The starting design was an antibody Fv set against a glyoxalase/fosfomycin resistance/dioxygenase domain-containing protein from Pseudomonadota.

Target sequence: MRLNSYLVFNGNCKEAFTFYAEVFSGTITGSMTFGDMPKDGAGEEGCGNMDMEACKDKIMHICLDTGNDLLMGSDAMPGQYGKPQGLHVAIQVDSTEEAERLYTALSDGGEIIMPIGETFWANRFAMFSDRFGIPWMINYSRAM

Starting design: VH: EVTLKESGPALVKPTQTLTLTCTFSGFSIATVLFEAGWIRQPPGKALEWLANILQNDKKDYNPSLKNRLTISKDTSKNQVVLTMTNMDPVDTATYYCARTRYRAYAVWGQGTMVTVSS VL: DIQMTQSPSSLSASVGDRVTITCLASEDIQFHLAWYQQKPGKAPKLLIYAADILKSGVPSRFSGSGSGTDYTLTISSLQPEDFATYYCQQSHTPPWTFGGGTKVEIK

The two are predicted to dock like this:
Amino acid sequence: MRLNSYLVFNGNCKEAFTFYAEVFSGTITGSMTFGDMPKDGAGEEGCGNMDMEACKDKIMHICLDTGNDLLMGSDAMPGQYGKPQGLHVAIQVDSTEEAERLYTALSDGGEIIMPIGETFWANRFAMFSDRFGIPWMINYSRAM
Amino acid sequence: EVTLKESGPALVKPTQTLTLTCTFSGFSIATVLFEAGWIRQPPGKALEWLANILQNDKKDYNPSLKNRLTISKDTSKNQVVLTMTNMDPVDTATYYCARTRYRAYAVWGQGTMVTVSS
Amino acid sequence: DIQMTQSPSSLSASVGDRVTITCLASEDIQFHLAWYQQKPGKAPKLLIYAADILKSGVPSRFSGSGSGTDYTLTISSLQPEDFATYYCQQSHTPPWTFGGGTKVEIK
Repeated sequence: MRLNSYLVFNGNCKEAFTFYAEVFSGTITGSMTFGDMPKDGAGEEGCGNMDMEACKDKIMHICLDTGNDLLMGSDAMPGQYGKPQGLHVAIQVDSTEEAERLYTALSDGGEIIMPIGETFWANRFAMFSDRFGIPWMINYSRAM
Repeated sequence: EVTLKESGPALVKPTQTLTLTCTFSGFSIATVLFEAGWIRQPPGKALEWLANILQNDKKDYNPSLKNRLTISKDTSKNQVVLTMTNMDPVDTATYYCARTRYRAYAVWGQGTMVTVSS
Repeated sequence: DIQMTQSPSSLSASVGDRVTITCLASEDIQFHLAWYQQKPGKAPKLLIYAADILKSGVPSRFSGSGSGTDYTLTISSLQPEDFATYYCQQSHTPPWTFGGGTKVEIK
């Protein structure tokens, strides 16, 4: 069994994953837009009552391979987006340099909840939302 | 405003080594997401990718030229450097440097023409 | 290497025309496609990245579309300053291969 984060966006999923591929030095391994869906059953359901022209280029599913993990995501239908609450995607790192690099890159243009710094459990820790609304944690744990 | 400027010799003899320097202005290449590359264009022909320097100093080279190319950066001078060994007349081209964002060349230098002849 | 086949190699058009340029990749490039405009004696200029995202400052008459192996640049109403050569480029897998270019000329 494996758990993976599935991220939902307000119409900008492709831009977000293009950015995450840059930040994590990862590879997009698959993508499908609502316009790519088969027409004989699922295509109309994917856009609901929305204009198909406004929806067809939005991401129905995308997968990013970061090396050891997968990030996945999609665009919410217009009017159905809810900002993520009560959870964070936690990034475990093994160095101060990596922690600071990821914090600087991901937090740019976002909302800082806890700025990067030392804590009693971690050499570096941060909590923030990025500019796409995704909440992150960065954690470089202390040695036991 | 970010600008890039290529500099180096306009004329190179066959077998010599070409060194081109890309100087960035209005932007520090010490940023954590700095990526850049080099592209060339022979007269009247299509663009050809040469090399990229990626974040974390990872480097990718055109495999048809990989043993001839070296890309590096000098953050103290705000420069990216390309070295190409064993120059040949077929390497005559305009050489461009460019800053990469989102896997595309977002900002280009003006280019520098390099002629290889005896 | 991923081959990028760009068509047509040239076209003639009038101001106000709708222009469409296509780019076919030999493999799925997962929307890792950019479009550049190049005028004679000048460096290329990025128009579109990630297949359909317009770079800031590029006029809205330019648009991109496509997925998988098939990609399209559209100029909805050609302007005098749009007469140039256009290149596509894939950035999914090194080498970052360019298309052969499409020269757009005044009719």

All structures and binding outcomes here are predictions, with no affinity measurements behind them. Residues are numbered sequentially along each chain, not by an antibody scheme.

The heavy chain lay mostly on the target's helices. Its CDR-H1 and CDR-H2 reached target E22, V23, R101, T104 and A105, while heavy Y102 in CDR-H3 rested on target T18 and F19. In the light chain, CDR-L1 covered target strand residues I28, G30, S31 and I62, and CDR-L2 met target K14 and E15.

The first variant, light I53T, was predicted to bind more weakly than the start. The CDR-L2 isoleucine had leaned on target E15, whereas threonine could not be placed with confidence. The larger nonpolar side chain may have better covered the carbon stem of that glutamate.

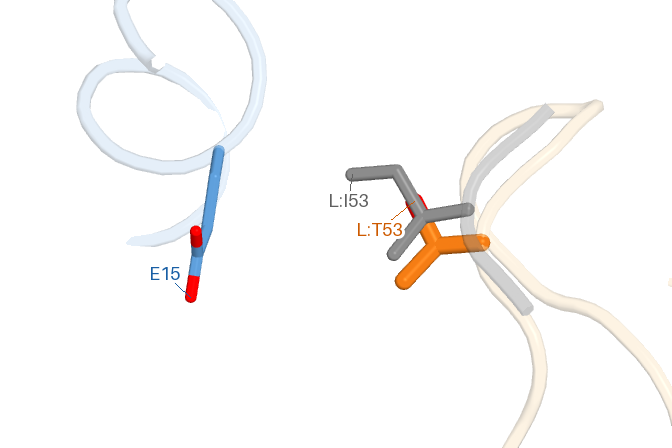
Light I53T beside target E15, with the old side chain gray, the new one orange and target residues blue. Throughout, dashed lines are the polar contacts of just the one model drawn; the text follows the consensus of the predictions, so the two can differ.

With heavy Q55W, predicted affinity rose, and this variant became the working design. The CDR-H2 glutamine had hydrogen-bonded to target S25, R101 and the backbone of E22 and V23. Tryptophan lay instead against target E97, E98 and R101. That arginine gained hydrogen bonds to the backbone of heavy I29, A30 and V32, although V32 lost its packing against target R101 and T104. A broad ring beside the arginine plausibly outweighed the lost polar contacts.

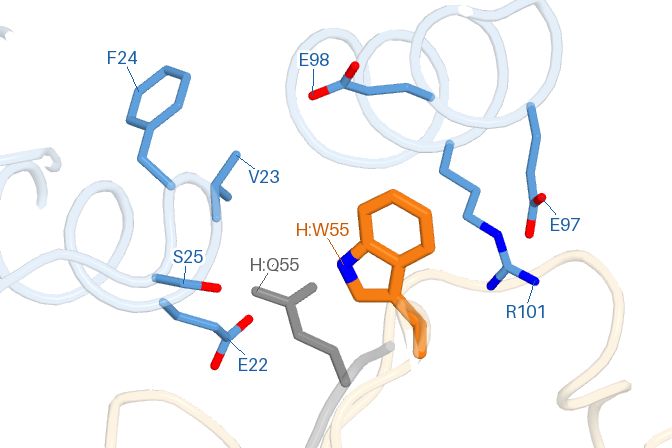
Heavy Q55W with target E22, V23, S25, E97, E98 and R101.

Heavy L54N made the modelled interaction far weaker. Leucine had only grazed target S25, and the position of asparagine was uncertain, so the contacts did not explain a loss this large. The leucine may have helped shape CDR-H2.

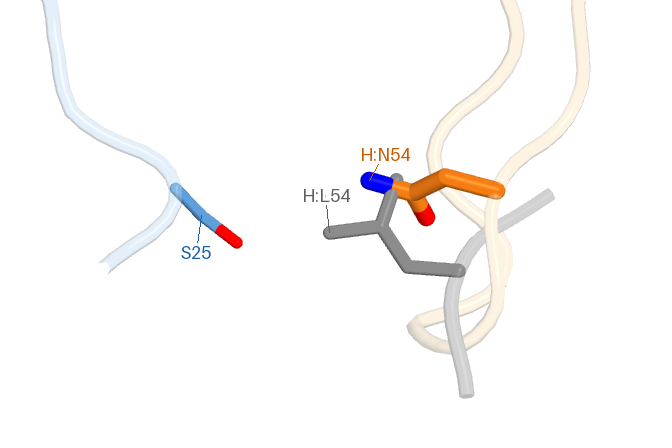
Heavy L54N near target S25.

Heavy R103Y was predicted to destabilize the complex. In CDR-H3, tyrosine kept the arginine's hydrogen bond to the backbone of target G26, added one to the backbone of A21, and pressed against A21 and E22. These richer contacts gave no reason for the decline.

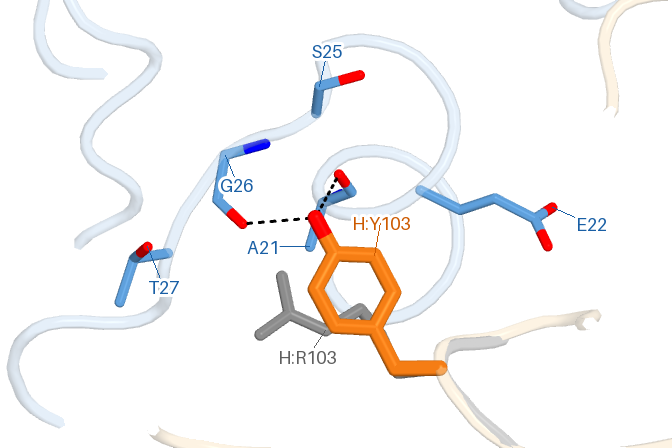
Heavy R103Y with target A21, E22 and G26.

Predicted affinity fell with light I53V. Valine still touched target E15, as isoleucine had. Elsewhere, the CDR-H1 backbone lost its hydrogen bonds to target R101, and heavy V32 regained its earlier packing. Taken with the threonine variant, this suggested that light position 53 needed isoleucine's length, and that being nonpolar was not enough.

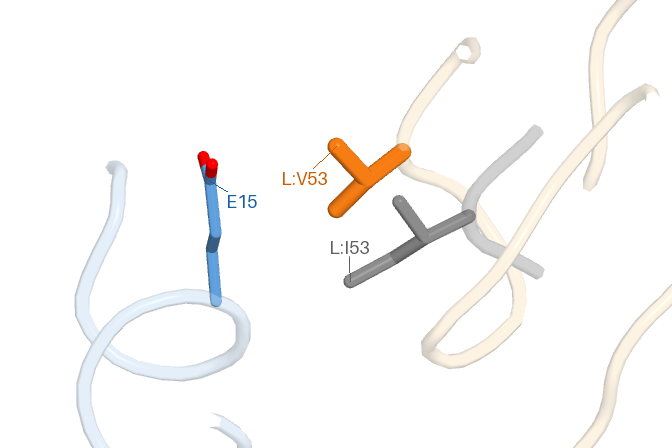
Light I53V beside target E15.

The heavy Y102S variant was predicted to bind more weakly. Tyrosine had covered target T18 and F19 and hydrogen-bonded to R131, with a backbone hydrogen bond to E22. Serine scarcely reached target T18 and E22, and CDR-H1 again traded its backbone bonds to target R101 for packing by heavy V32. Serine was probably too small to replace a ring lying across the helix.

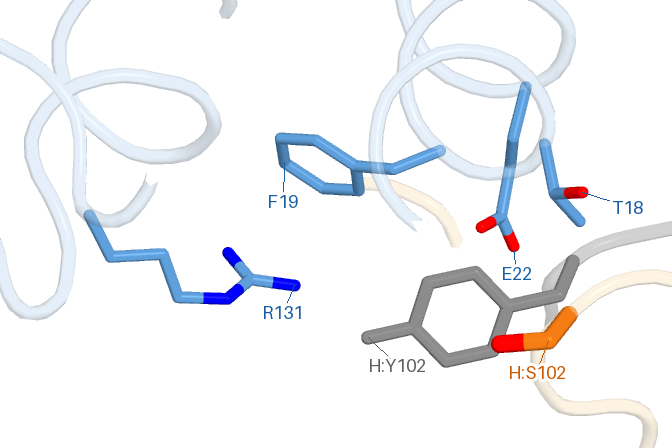
Heavy Y102S with target T18, F19, E22 and R131.

Light H32L was predicted to stabilize the complex and joined heavy Q55W in the working design. Both histidine and leucine sat against target I28, but a wholly nonpolar side chain likely suited that isoleucine better. The heavy chain's contacts also shifted: V32 gained packing against target R101, T104 and A105, heavy I29 and A30 lost their bonds to target R101, and heavy W55 left target E98.

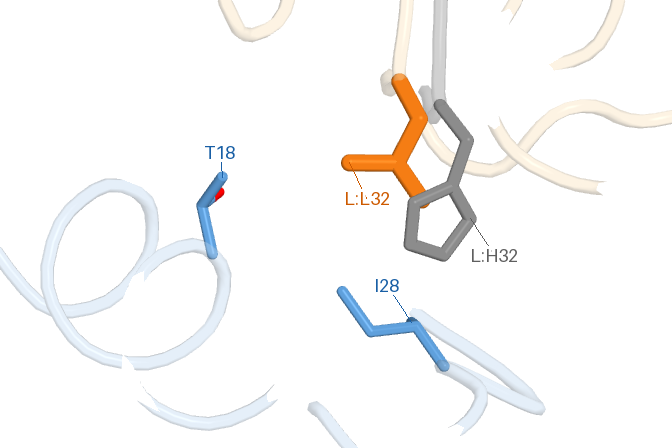
Light H32L with target T18 and I28.

The modelled interaction got stronger with heavy V32N+R103L, and both substitutions were carried forward. Heavy N32 kept the backbone hydrogen bond to target R101 but gave up valine's packing. Heavy L103 exchanged the bond to target G26 for a seat on T18, A21 and E22. Heavy I29 and A30 bonded to target R101 again, and heavy L33 gained contact with it while leaving target E22. Heavy R101 lost its salt bridge to that glutamate. Leucine may have suited the small nonpolar patch around target A21, but neither substitution was tested alone, so neither could take the credit.

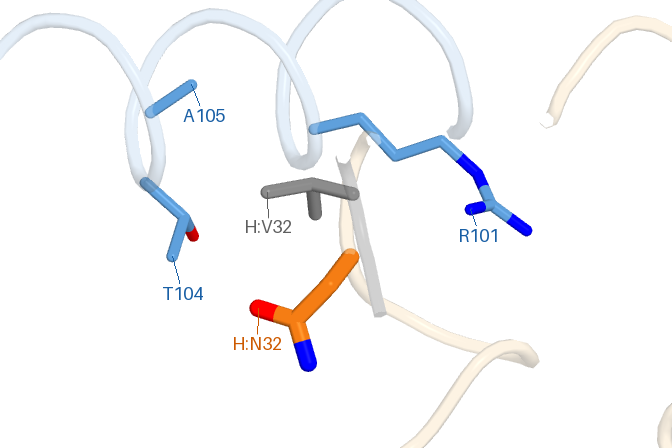
Heavy V32N with target R101, T104 and A105.

Light F31E caused predicted affinity to fall sharply. Phenylalanine had nestled among target K14, I28, S31 and I62. Glutamate held only K14 of these, forming a salt bridge, and came close to the like charge of target D36. Light Q30 also lost a hydrogen bond to target S31. The new ion pair apparently could not repay the lost nonpolar contact and the likely repulsion.

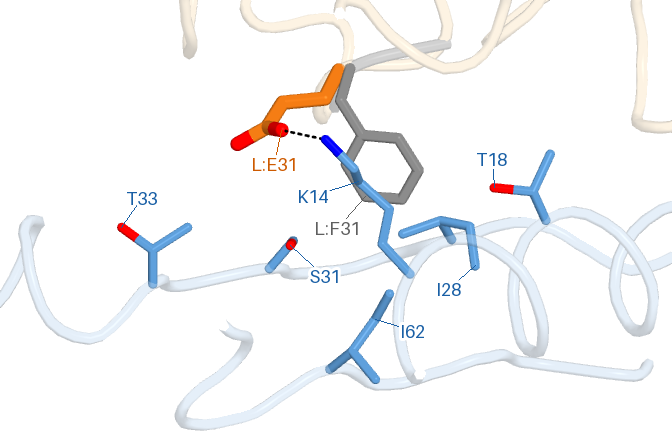
Light F31E with target K14, I28, S31 and I62.

Heavy T100H weakened the modelled interaction. Threonine had hydrogen-bonded to target E22, whereas histidine made no lasting contact. Heavy R101 recovered its salt bridge to that glutamate, but this seemingly did not compensate for replacing a small hydroxyl-bearing side chain with a ring.

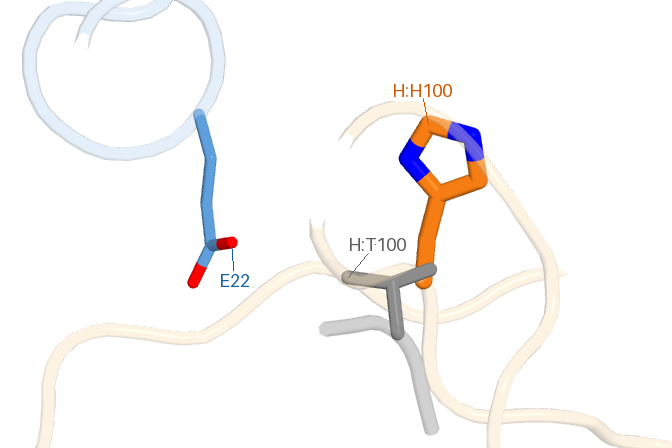
Heavy T100H near target E22.

Heavy F34W left predicted affinity about the same and was not kept. Either ring merely brushed target R101, so the extra bulk presumably had little to act on.

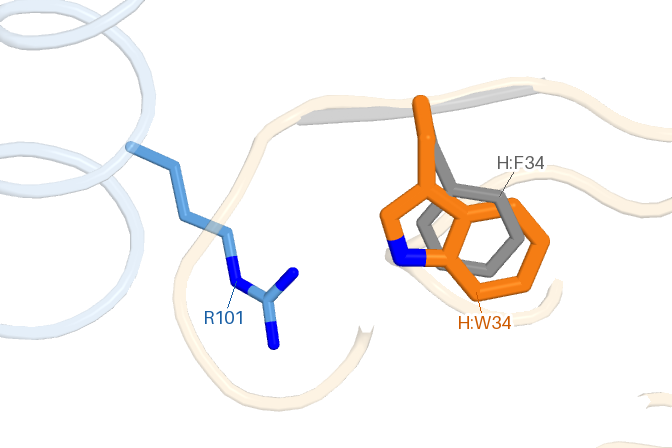
Heavy F34W near target R101.

Heavy L54T + light F31N was predicted to destabilize the complex. Threonine lost leucine's faint contact with target S25. Asparagine only skimmed target K14 and S31, giving up phenylalanine's hold on I28 and I62, and light Q30 lost a hydrogen bond to target S31. Both positions had already fared poorly with polar replacements, so either substitution could have contributed.

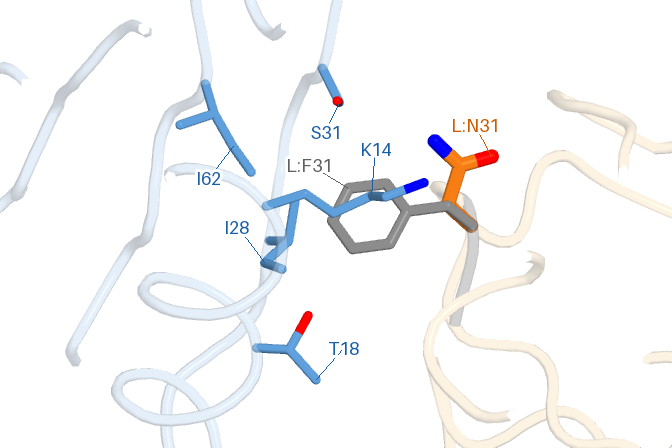
Light F31N with target K14, I28, S31 and I62.

With light D52Y, the design was predicted to bind far more weakly. Aspartate had formed a salt bridge with target K14. Tyrosine simply lay against the lysine, and the backbone hydrogen bond from light A50 to the same residue disappeared. Charge pairing appeared to matter more here than added surface.

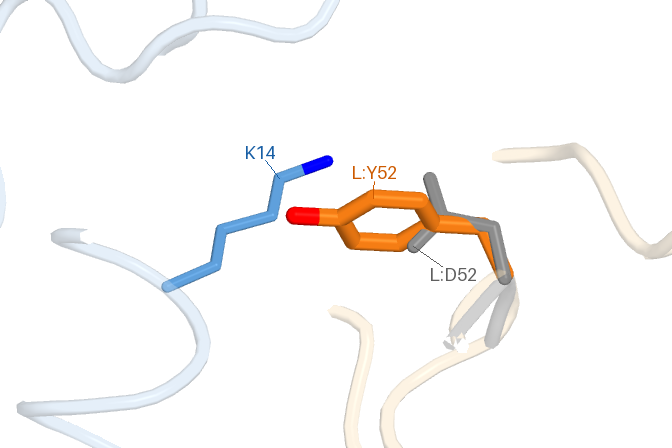
Light D52Y beside target K14.

Predicted affinity fell with light Q30V+F31W. Glutamine had rested on target I28 and G30 and hydrogen-bonded to both the backbone and side chain of S31, while valine hardly reached any of them. Tryptophan preserved phenylalanine's contacts and added a hydrogen bond to target S31. Farther off, heavy T100 lost its bond to target E22. The missing glutamine was a plausible cause, though the paired change left tryptophan's own effect unknown.

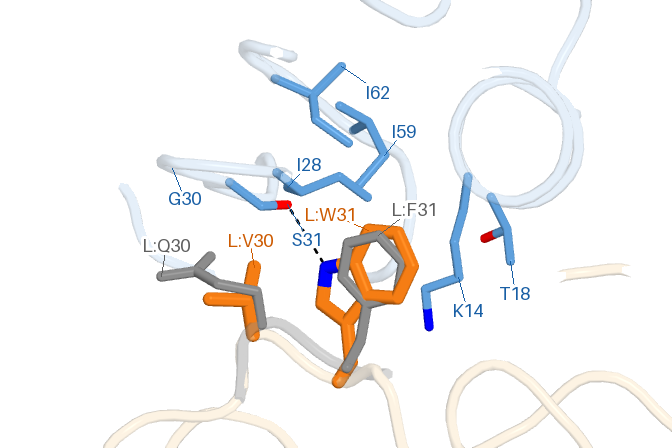
Light Q30V+F31W with target K14, I28, G30, S31 and I62.

The best design overall carried heavy V32N+Q55W+R103L and light H32L. It was predicted to bind far more tightly than the start, and its interface was modelled with confidence.

Final design: VH: EVTLKESGPALVKPTQTLTLTCTFSGFSIATNLFEAGWIRQPPGKALEWLANILWNDKKDYNPSLKNRLTISKDTSKNQVVLTMTNMDPVDTATYYCARTRYLAYAVWGQGTMVTVSS VL: DIQMTQSPSSLSASVGDRVTITCLASEDIQFLLAWYQQKPGKAPKLLIYAADILKSGVPSRFSGSGSGTDYTLTISSLQPEDFATYYCQQSHTPPWTFGGGTKVEIK

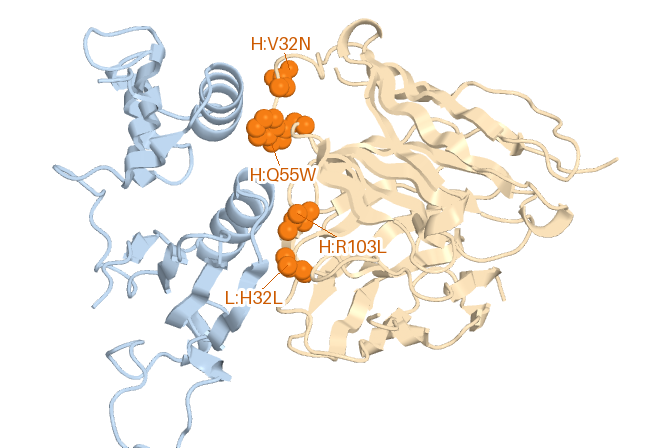
The whole final complex, with the target pale blue, the binder pale orange and side chains that differ from the start shown as orange spheres.

Against this target, the predictions favored nonpolar and aromatic coverage supported by a few specific polar contacts. On the helices, that meant heavy W55 against target E98 and R101, with the CDR-H1 backbone hydrogen-bonded to the same arginine, and heavy Y102 across target T18 and F19. Heavy L103 beside target A21 was favored in combination with heavy N32, whereas tyrosine at heavy position 103 was not an improvement. On the strands, the patch at target I28 and I62 was best served by aromatic light F31 and aliphatic light L32. Target E15 was better matched by light I53 than by shorter side chains.

The favored polar partners were acidic light D52 for target K14, the small hydroxyl of heavy T100 for target E22 and, less certainly, light Q30 for target S31. The predictions argued against charged or small polar residues at light position 31, against shrinking heavy Y102, and against polar replacements for heavy L54 despite its scant contact. An added hydrogen bond or salt bridge did not by itself ensure higher predicted affinity.